A nanobody approaching this site on TusC, a sulfurtransferase complex subunit from Methylococcaceae, meets a chemically mixed surface. Helices, strands and loops place acidic and basic side chains among hydrophobic ones, and covering the nonpolar groups risks stripping water from the charges nearby.

Target sequence: MIKNFLFVMSQAPHDGAGVQETLDIILTTAAFDQSVSLLFLDDGVLQLHQRQQSEKVGLKDTAAIFQALQIYDVHEYFVESESLQHRGLKPGNLILPVQEVYRKDINALMRRFDRVISA

Starting nanobody: QVQLVESGGGLVQAGDSLRLSCAASGRIFSISDIAWFRQAPGKEREFVAAIDLRDGSTYYADSVRGRFTISKDNAKNTVNLRMNSLKSEDTAIYYCAAVHFVPDYERGRASGYKYWGQGTQVTVSS

Backbone model:
């Protein structure tokens, strides 16, 4: 039976190992035929910011992350509108094609999922 | 990226039935809701019907309740609007719209939907 998972990304990217482990868990869950969606809240929206991820691969890091999500059929990305607004971020400058959701509607969004996991 | 194409519009007489289809392509399995809106000349786009693709719940504007039926055809990946007992007031361009998430209070509003088709004309003559 397929379960619908929502991963809630609420913390800023403060090191590469943490971000990589979170991504690994997301992709592993999706690889076991589970439906996975992402929700970015609070400082988690900073994970969506185009901050030159990096370094030696530079111009391809954003594309690589997006391609991995696409390959594993992780296609739904939500972001709390107020979290973007408070941090001066705009949807057009993010590394994923997110759908904005107002803070007041976040609980309704979460209730559509079988499992809500804080990452 | 979701693309929507409406079909089935045309000219009919009052009292007739007509079936509209909305074909969705792209990342359609992530779409939570599909709705029909319509726009008559000189009027604002108004809600007609919606279906929640996850649980099959349907919603209708009061003006069409009991006459129109929205349904999903899983074999063809289409959402259909069967329109019975058509009236001249039903004359409009009918638009299919879709979104990944819409809260209940936005379901009847055009602002709740992200992807839109180009529309199909329905004309009901007396």
């Amino acid at each position: 039976m397929i379960k619908n998972f929502l991963f809630v990304m609420s913390q800023a990217p403060h090191d590469g190992a943490g971000v990589q482990e979170t991504l690994d868990i997301i992709l592993t869950t999706a690889a076991f035929d589970q439906s996975v969606s992402l929700l970015f809240l609070d400082d988690g929206v900073l994970q969506l910011h185009q901050r030159q991820q990096s370094e030696k691969v530079g111009l391809k890091d954003t594309a690589a992350i997006f391609q991995a999500l696409q390959i594993y059929d992780v296609h739904e990305y939500f972001v709390e509108s107020e979290s973007l607004q408070h941090r001066g971020l705009k949807p057009g400058n993010l590394i994923l094609p997110v759908q904005e959701v107002y803070r007041k509607d976040i609980n309704a969004l979460m209730r559509r999922f079988d499992r809500v996991i804080s990452a | 990226q979701v693309q929507l194409v409406e079909s089935g519009g045309g000219l009919v007489q009052a009292g007739d039935s007509l079936r509209l289809s909305c074909a969705a392509s792209g990342r359609i399995f992530s779409i939570s809701d599909i709705a029909w809106f319509r726009q008559a000349p000189g009027k604002e786009r108004e809600f007609v019907a919606a279906i929640d693709l996850r649980d099959g719940s349907t919603y209708y504007a009061d003006s069409v309740r009991g006459r129109f039926t929205i349904s999903k055809d899983n074999a063809k990946n289409t959402v259909n609007l069967r329109m019975n007992s058509l009236k001249s007031e039903d004359t409009a361009i009918y638009y299919c719209a879709a979104v990944h998430f819409v809260p209940d209070y936005e379901r009847g509003r055009a602002s709740g939907y992200k992807y839109w088709g180009q529309g199909t004309q329905v004309t009901v003559s007396s």

Numbering runs sequentially along each chain rather than by an antibody scheme, and all replacements are in the binder. The structures and changes in binding described here come from computation, not measurement.

At the start, the binder's Asp33 (CDR1) and Asp52 (CDR2) form salt bridges with target Arg112, while its Phe101 and Tyr105 (CDR3) lie against a target helix. Each step is made on, and compared with, the incumbent, the best design so far.

Step 1, p.Asp52Tyr, leaves predicted affinity about the same. The binder trades a salt bridge to target Arg112 for aromatic packing against it, while binder Arg54 moves away from that like charge and pairs with target Asp114. Gains and losses plausibly cancel, and the incumbent stays.

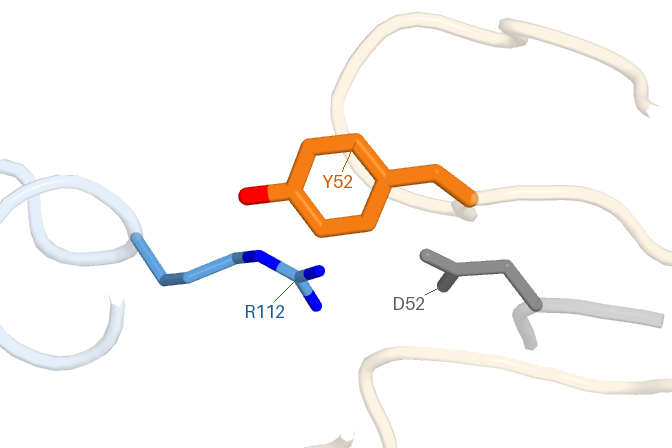
Replacement p.Asp52Tyr beside target Arg112, with the old side chain gray, the new one orange and target residues blue. Here and below, any dashes link polar atoms that lie close in one sampled model; the text counts only contacts that most of the models share.

In step 2, p.Tyr105Trp, predicted affinity is lower. The tyrosine rests on target Lys104 and Asp105 and hydrogen-bonds to the latter. The variant cannot be placed reliably, but a bulkier ring without the hydroxyl may suit this charged spot poorly. Tyrosine is kept.

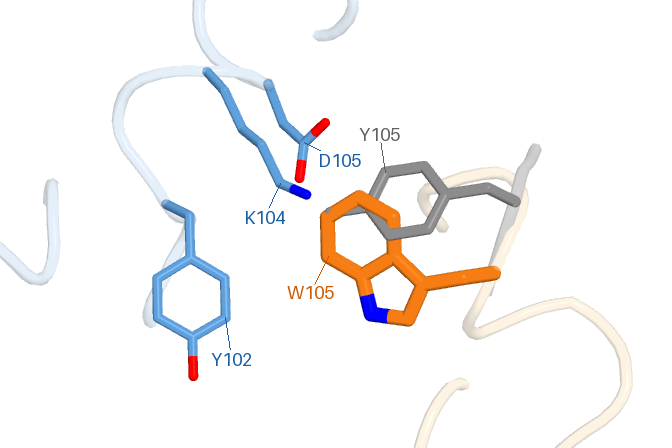
Replacement p.Tyr105Trp near target Tyr102, Lys104 and Asp105.

Step 3, p.Tyr105Arg, brings no clear change in predicted affinity. Arginine still packs against target Lys104 and turns the hydrogen bond with target Asp105 into a salt bridge. Repulsion from the lysine may offset that attraction, and the incumbent stands.

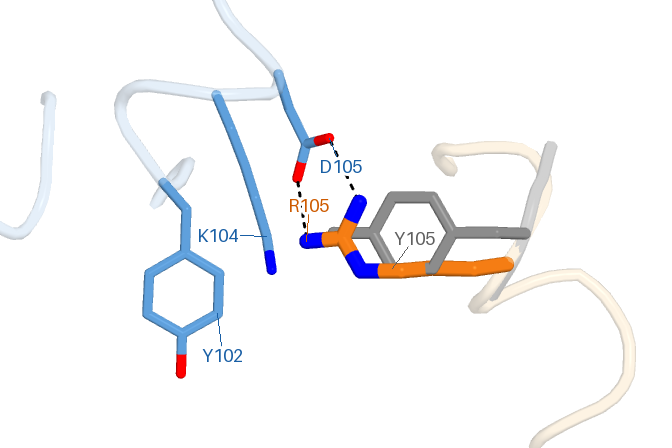
Replacement p.Tyr105Arg near target Tyr102, Lys104 and Asp105.

With p.Ser32Thr + p.Arg107Gly, step 4 has lower predicted affinity and is set aside. In the incumbent, CDR1 Ser32 grazes target Arg112, and CDR3 Arg107 sits close to that same positive charge. Removing a repulsion might be expected to help, though glycine can loosen a loop. With no dependable pose, the contacts leave the loss unexplained.

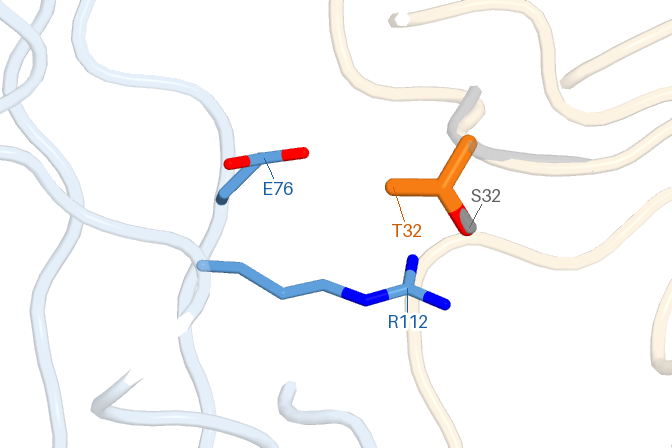
Replacement p.Ser32Thr near target Glu76 and Arg112, with the variant overlaid on the earlier pose.

Step 5 combines p.Arg27Lys + p.Asp33Glu, and predicted affinity falls. The binder's CDR1 Arg27 packs and hydrogen-bonds with target His75, and its Asp33 pairs with target Arg112. Both replacements keep their charge but alter shape and reach, so either could upset the fit. The variant's placement is uncertain, and neither is kept.

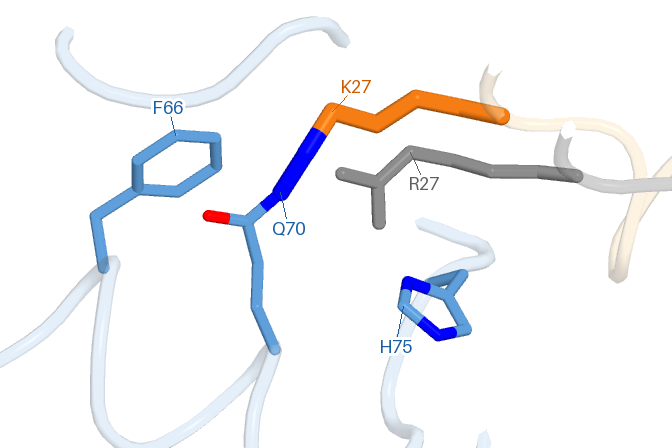
Replacement p.Arg27Lys near target Phe66, Gln70 and His75.

Predicted affinity for step 6, p.Asp33Arg, is lower than the incumbent's. No trustworthy pose emerges, but putting a positive side chain where aspartate pairs with target Arg112 probably turns attraction into repulsion. Aspartate remains.

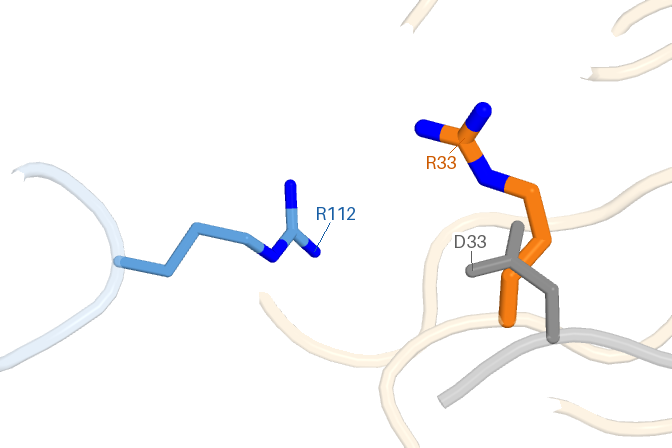
Replacement p.Asp33Arg beside target Arg112.

Step 7, p.Asp52Glu + p.Lys114Asp, lowers predicted affinity and is dropped. It lengthens an acid paired with target Arg112 and reverses the charge of a CDR3 lysine that has no steady contact. Step 1 suggests that this salt bridge is replaceable, so its disruption is not a sufficient explanation. The pose is unresolved, and the two effects cannot be separated.

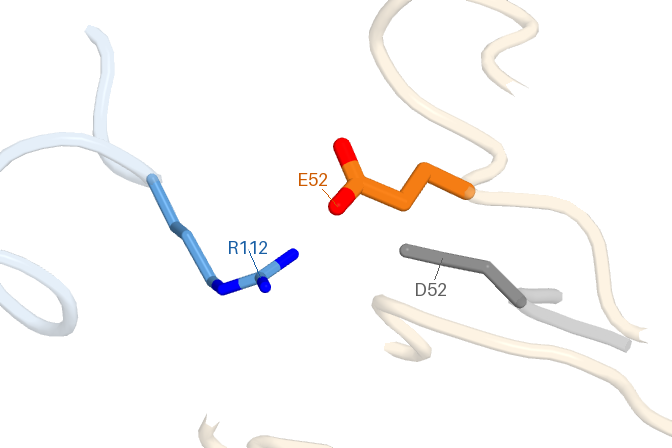
Replacement p.Asp52Glu beside target Arg112.

In step 8, p.Ser32Tyr, predicted affinity is higher. The serine only brushes target Arg112, and the tyrosine only brushes target Glu76, while binder Arg54 gains packing against target Phe113. The ring may help settle the neighboring loops, although such light contacts explain little. This design becomes the incumbent.

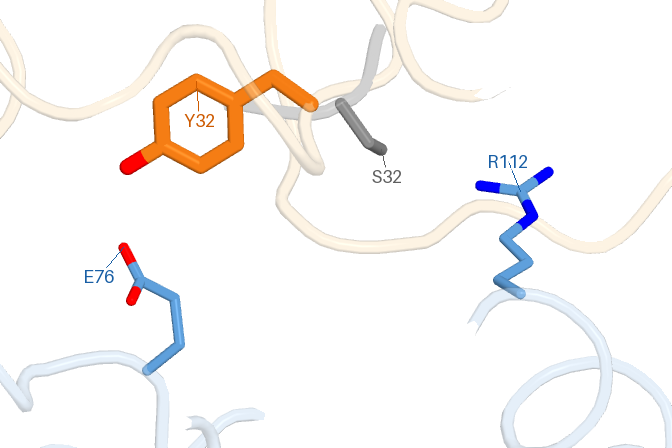
Replacement p.Ser32Tyr near target Glu76 and Arg112.

Step 9, p.Ile31Pro + p.Tyr105Arg, comes out level in predicted affinity. In CDR1, isoleucine lightly touches target Ser37 and Glu76, and proline keeps only the Glu76 contact, so little seems to be at stake. Binder Arg105 again bridges to target Asp105 while lying near the positive Lys104. Neither replacement is carried forward.

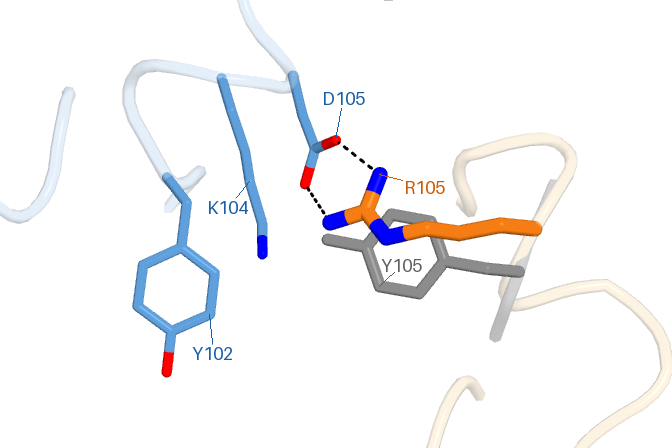
Replacement p.Tyr105Arg near target Tyr102, Lys104 and Asp105.

For step 10, p.Phe101Ser + p.Tyr105Pro, predicted affinity is much lower. Binder Phe101 nestles among target Phe78, Val101, Asp105, Ala108, Leu109 and Arg112, with a backbone hydrogen bond to Gln99. Serine is too small to fill that space, while proline gives up the tyrosine's hydroxyl and constrains CDR3. Either or both could account for the loss. No convincing pose is found, and both aromatics stay.

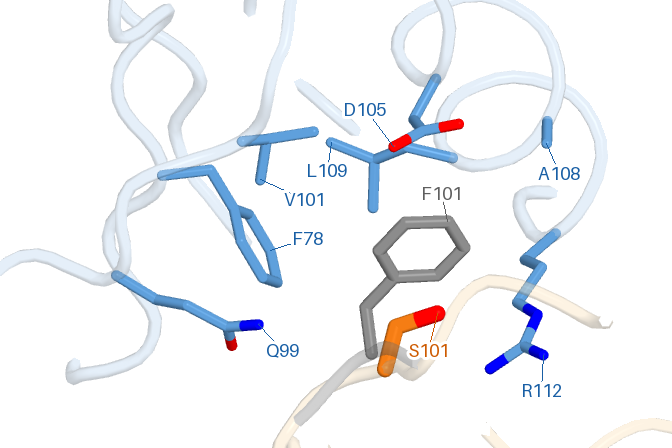
Replacement p.Phe101Ser among target Phe78, Val101, Ala108, Leu109 and Arg112, with the variant overlaid on the earlier pose.

Step 11, p.Ile31Asn, leaves predicted affinity essentially unchanged. The pose shifts, and the isoleucine's faint contacts give way to a hydrogen bond from the Asn31 backbone to target Arg112. Binder Arg54 and Lys114 gain hydrogen bonds to the target backbone at Arg111 and His75, respectively. Meanwhile binder His100 moves from target Phe78 to Phe113, which Arg54 leaves. This looks like an even exchange, and the incumbent holds.

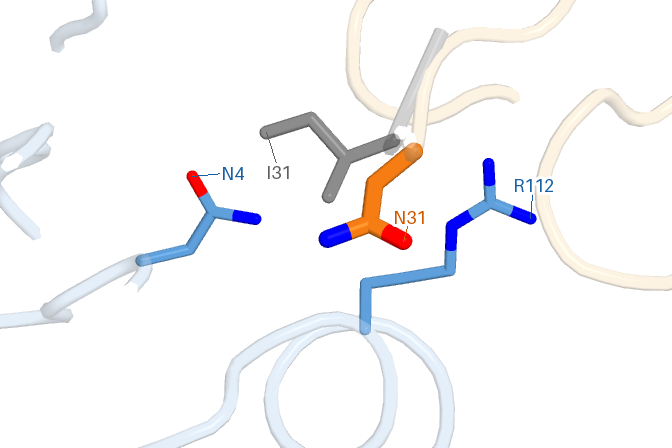
Replacement p.Ile31Asn near target Asn4 and Arg112, with the old binder overlaid on the new pose.

Under p.Phe29Tyr, step 12, predicted affinity is far lower. This CDR1 phenylalanine has no steady target contact and the variant has no reliable pose, so contacts offer no explanation. The ring may support the loop from within, where a hydroxyl would be unwelcome. Phenylalanine is retained.

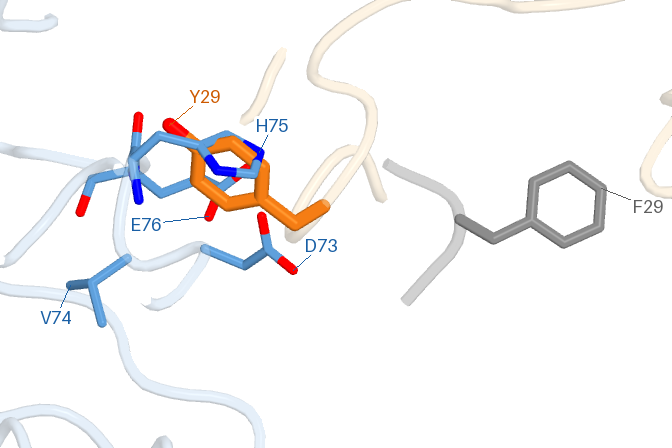
Replacement p.Phe29Tyr near target Asp73, Val74, His75 and Glu76, with the variant overlaid on the earlier pose.

Step 13 pairs p.Arg54Leu + p.Tyr105Val, and predicted affinity drops sharply. Binder Arg54 lies against target Asn4, Arg112 and Phe113 and hydrogen-bonds to the Arg112 backbone, while binder Tyr105 bonds to target Asp105. The shorter, nonpolar side chains can make neither bond, a plausible cost that cannot be apportioned between them. The pose is uncertain, and the pair is discarded.

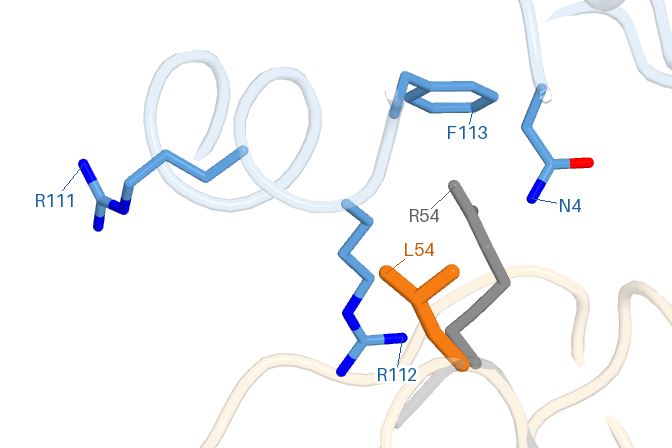
Replacement p.Arg54Leu near target Asn4, Arg111, Arg112 and Phe113, with the variant overlaid on the earlier pose.

In step 14, p.His100Leu, predicted affinity is much higher. The CDR3 histidine packs against target Glu76 and Phe78; leucine keeps both contacts and adds Phe113, which binder Arg54 gives up. An aliphatic side chain probably suits the two phenylalanines better than a polar imidazole does. In CDR1, Ile31 now packs on target Asn4, and Arg27 gains a salt bridge to target Asp33 and a hydrogen bond to the backbone of target Gln34. This is the new incumbent.

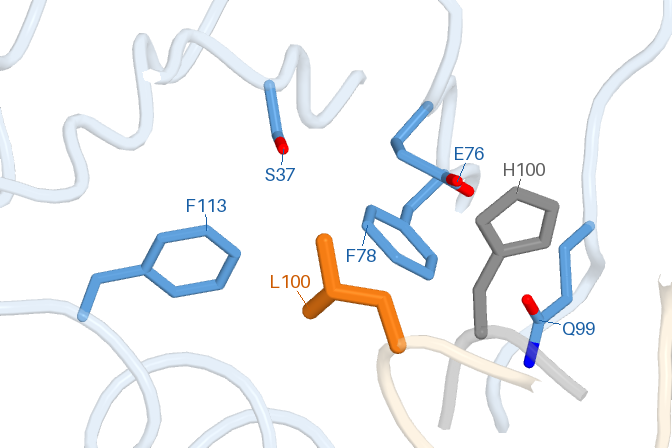
Replacement p.His100Leu among target Glu76, Phe78 and Phe113.

Step 15, p.Phe101Tyr, gives lower predicted affinity. Tyrosine keeps the backbone bond to target Gln99 and the packing on Asp105, Ala108, Leu109 and Arg112, but loses target Phe78 and Val101. The hydroxyl seems ill suited to the hydrophobic end of this pocket. Binder Pro103 also leaves target Asp105, and binder Arg54 loses a salt bridge to target Asp114. The incumbent is unchanged.

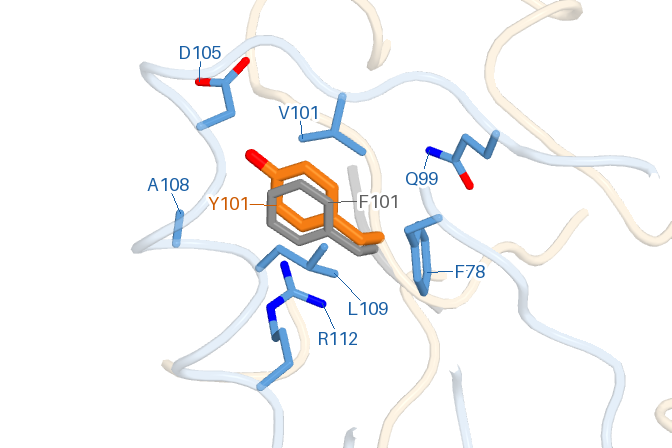
Replacement p.Phe101Tyr among target Phe78, Val101, Ala108, Leu109 and Arg112.

With p.Ile31Asn + p.Asp33Ile in step 16, predicted affinity rises. Binder Asn31 preserves the isoleucine's packing on target Asn4 and its backbone bond to target Arg112, and adds a hydrogen bond to that arginine's backbone. Binder Ile33 packs against Arg112 in place of a salt bridge, and binder Ser30 gains a hydrogen bond to Asn4. Packing may serve as well as charge here, since binder Asp52 still pairs with the arginine. Asn31 alone was neutral on an earlier incumbent, so neither replacement can claim the gain, and both are carried forward.

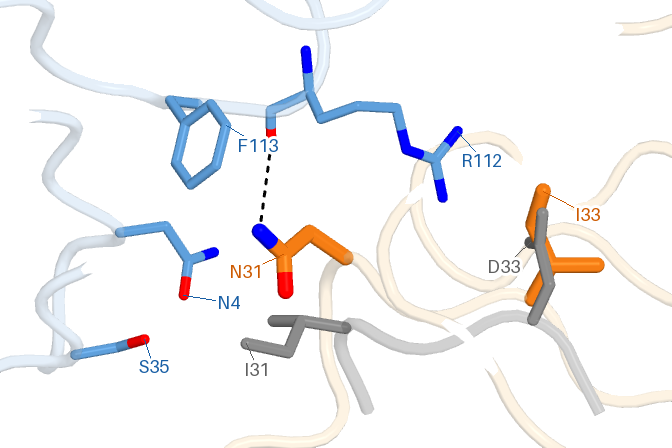
Replacements p.Ile31Asn + p.Asp33Ile near target Asn4, Ser35, Arg112 and Phe113.

Step 17, p.Ile28Leu + p.Asn31Tyr, makes no appreciable difference to predicted affinity. Binder Leu28 packs on target Ser35, where isoleucine has no steady contact. Binder Tyr31 hydrogen-bonds to target Asp114 and the Ile2 backbone but gives up the asparagine's bond to the Arg112 backbone. Hydrogen bonds from binder Ser30 to target Asn4 and from binder Arg54 to the target Arg111 backbone also disappear. The changes apparently balance, and the incumbent stays.

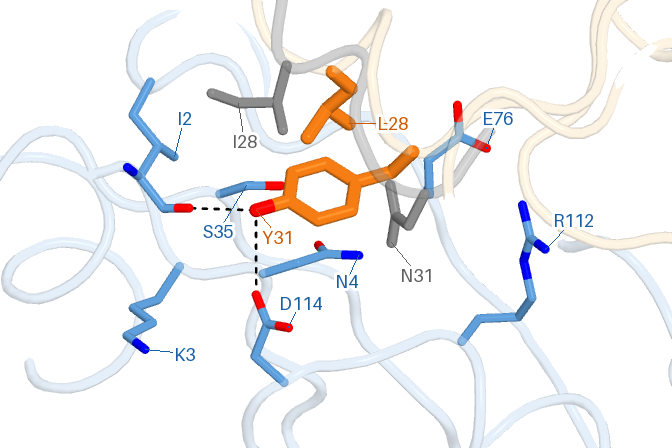
Replacements p.Ile28Leu + p.Asn31Tyr near target Ile2, Asn4, Ser35, Arg112 and Asp114.

The best design overall is that of step 16, carrying p.Ile31Asn + p.Ser32Tyr + p.Asp33Ile + p.His100Leu. Its predicted affinity is far higher than the starting nanobody's, and its interface is modelled with confidence.

Final nanobody: QVQLVESGGGLVQAGDSLRLSCAASGRIFSNYIIAWFRQAPGKEREFVAAIDLRDGSTYYADSVRGRFTISKDNAKNTVNLRMNSLKSEDTAIYYCAAVLFVPDYERGRASGYKYWGQGTQVTVSS

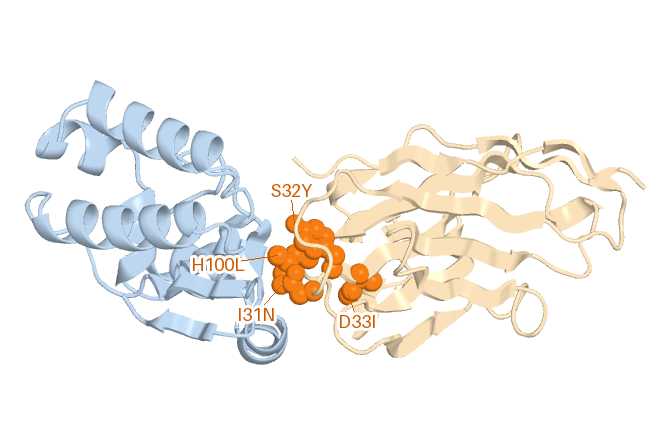
The whole final complex, with the target pale blue, the binder pale orange and the side chains that differ from the start as orange spheres.

The predictions favor a hydrophobic center supplied by CDR3: leucine at binder position 100 against target Phe78 and Phe113, and phenylalanine at 101 reaching target Phe78, Val101, Ala108 and Leu109. Around target Arg112 they favor mixed chemistry, with the binder's Asn31 providing hydrogen bonds, Ile33 packing, Asp52 a salt bridge and Arg54 both packing and a bond to the neighboring backbone. At the edges, binder Tyr32 ends up hydrogen-bonded to target Glu76, and position 105 suits tyrosine or arginine, both able to engage target Asp105.

The predictions disfavor an added hydroxyl on the binder's Phe101 or Phe29, arginine at 33 and tryptophan at 105. Shrinking 105 together with either 101 or 54 is especially costly in the models. Extra polar contacts at the rim often just displace others, whereas the largest predicted gain comes from extending nonpolar contact at the center.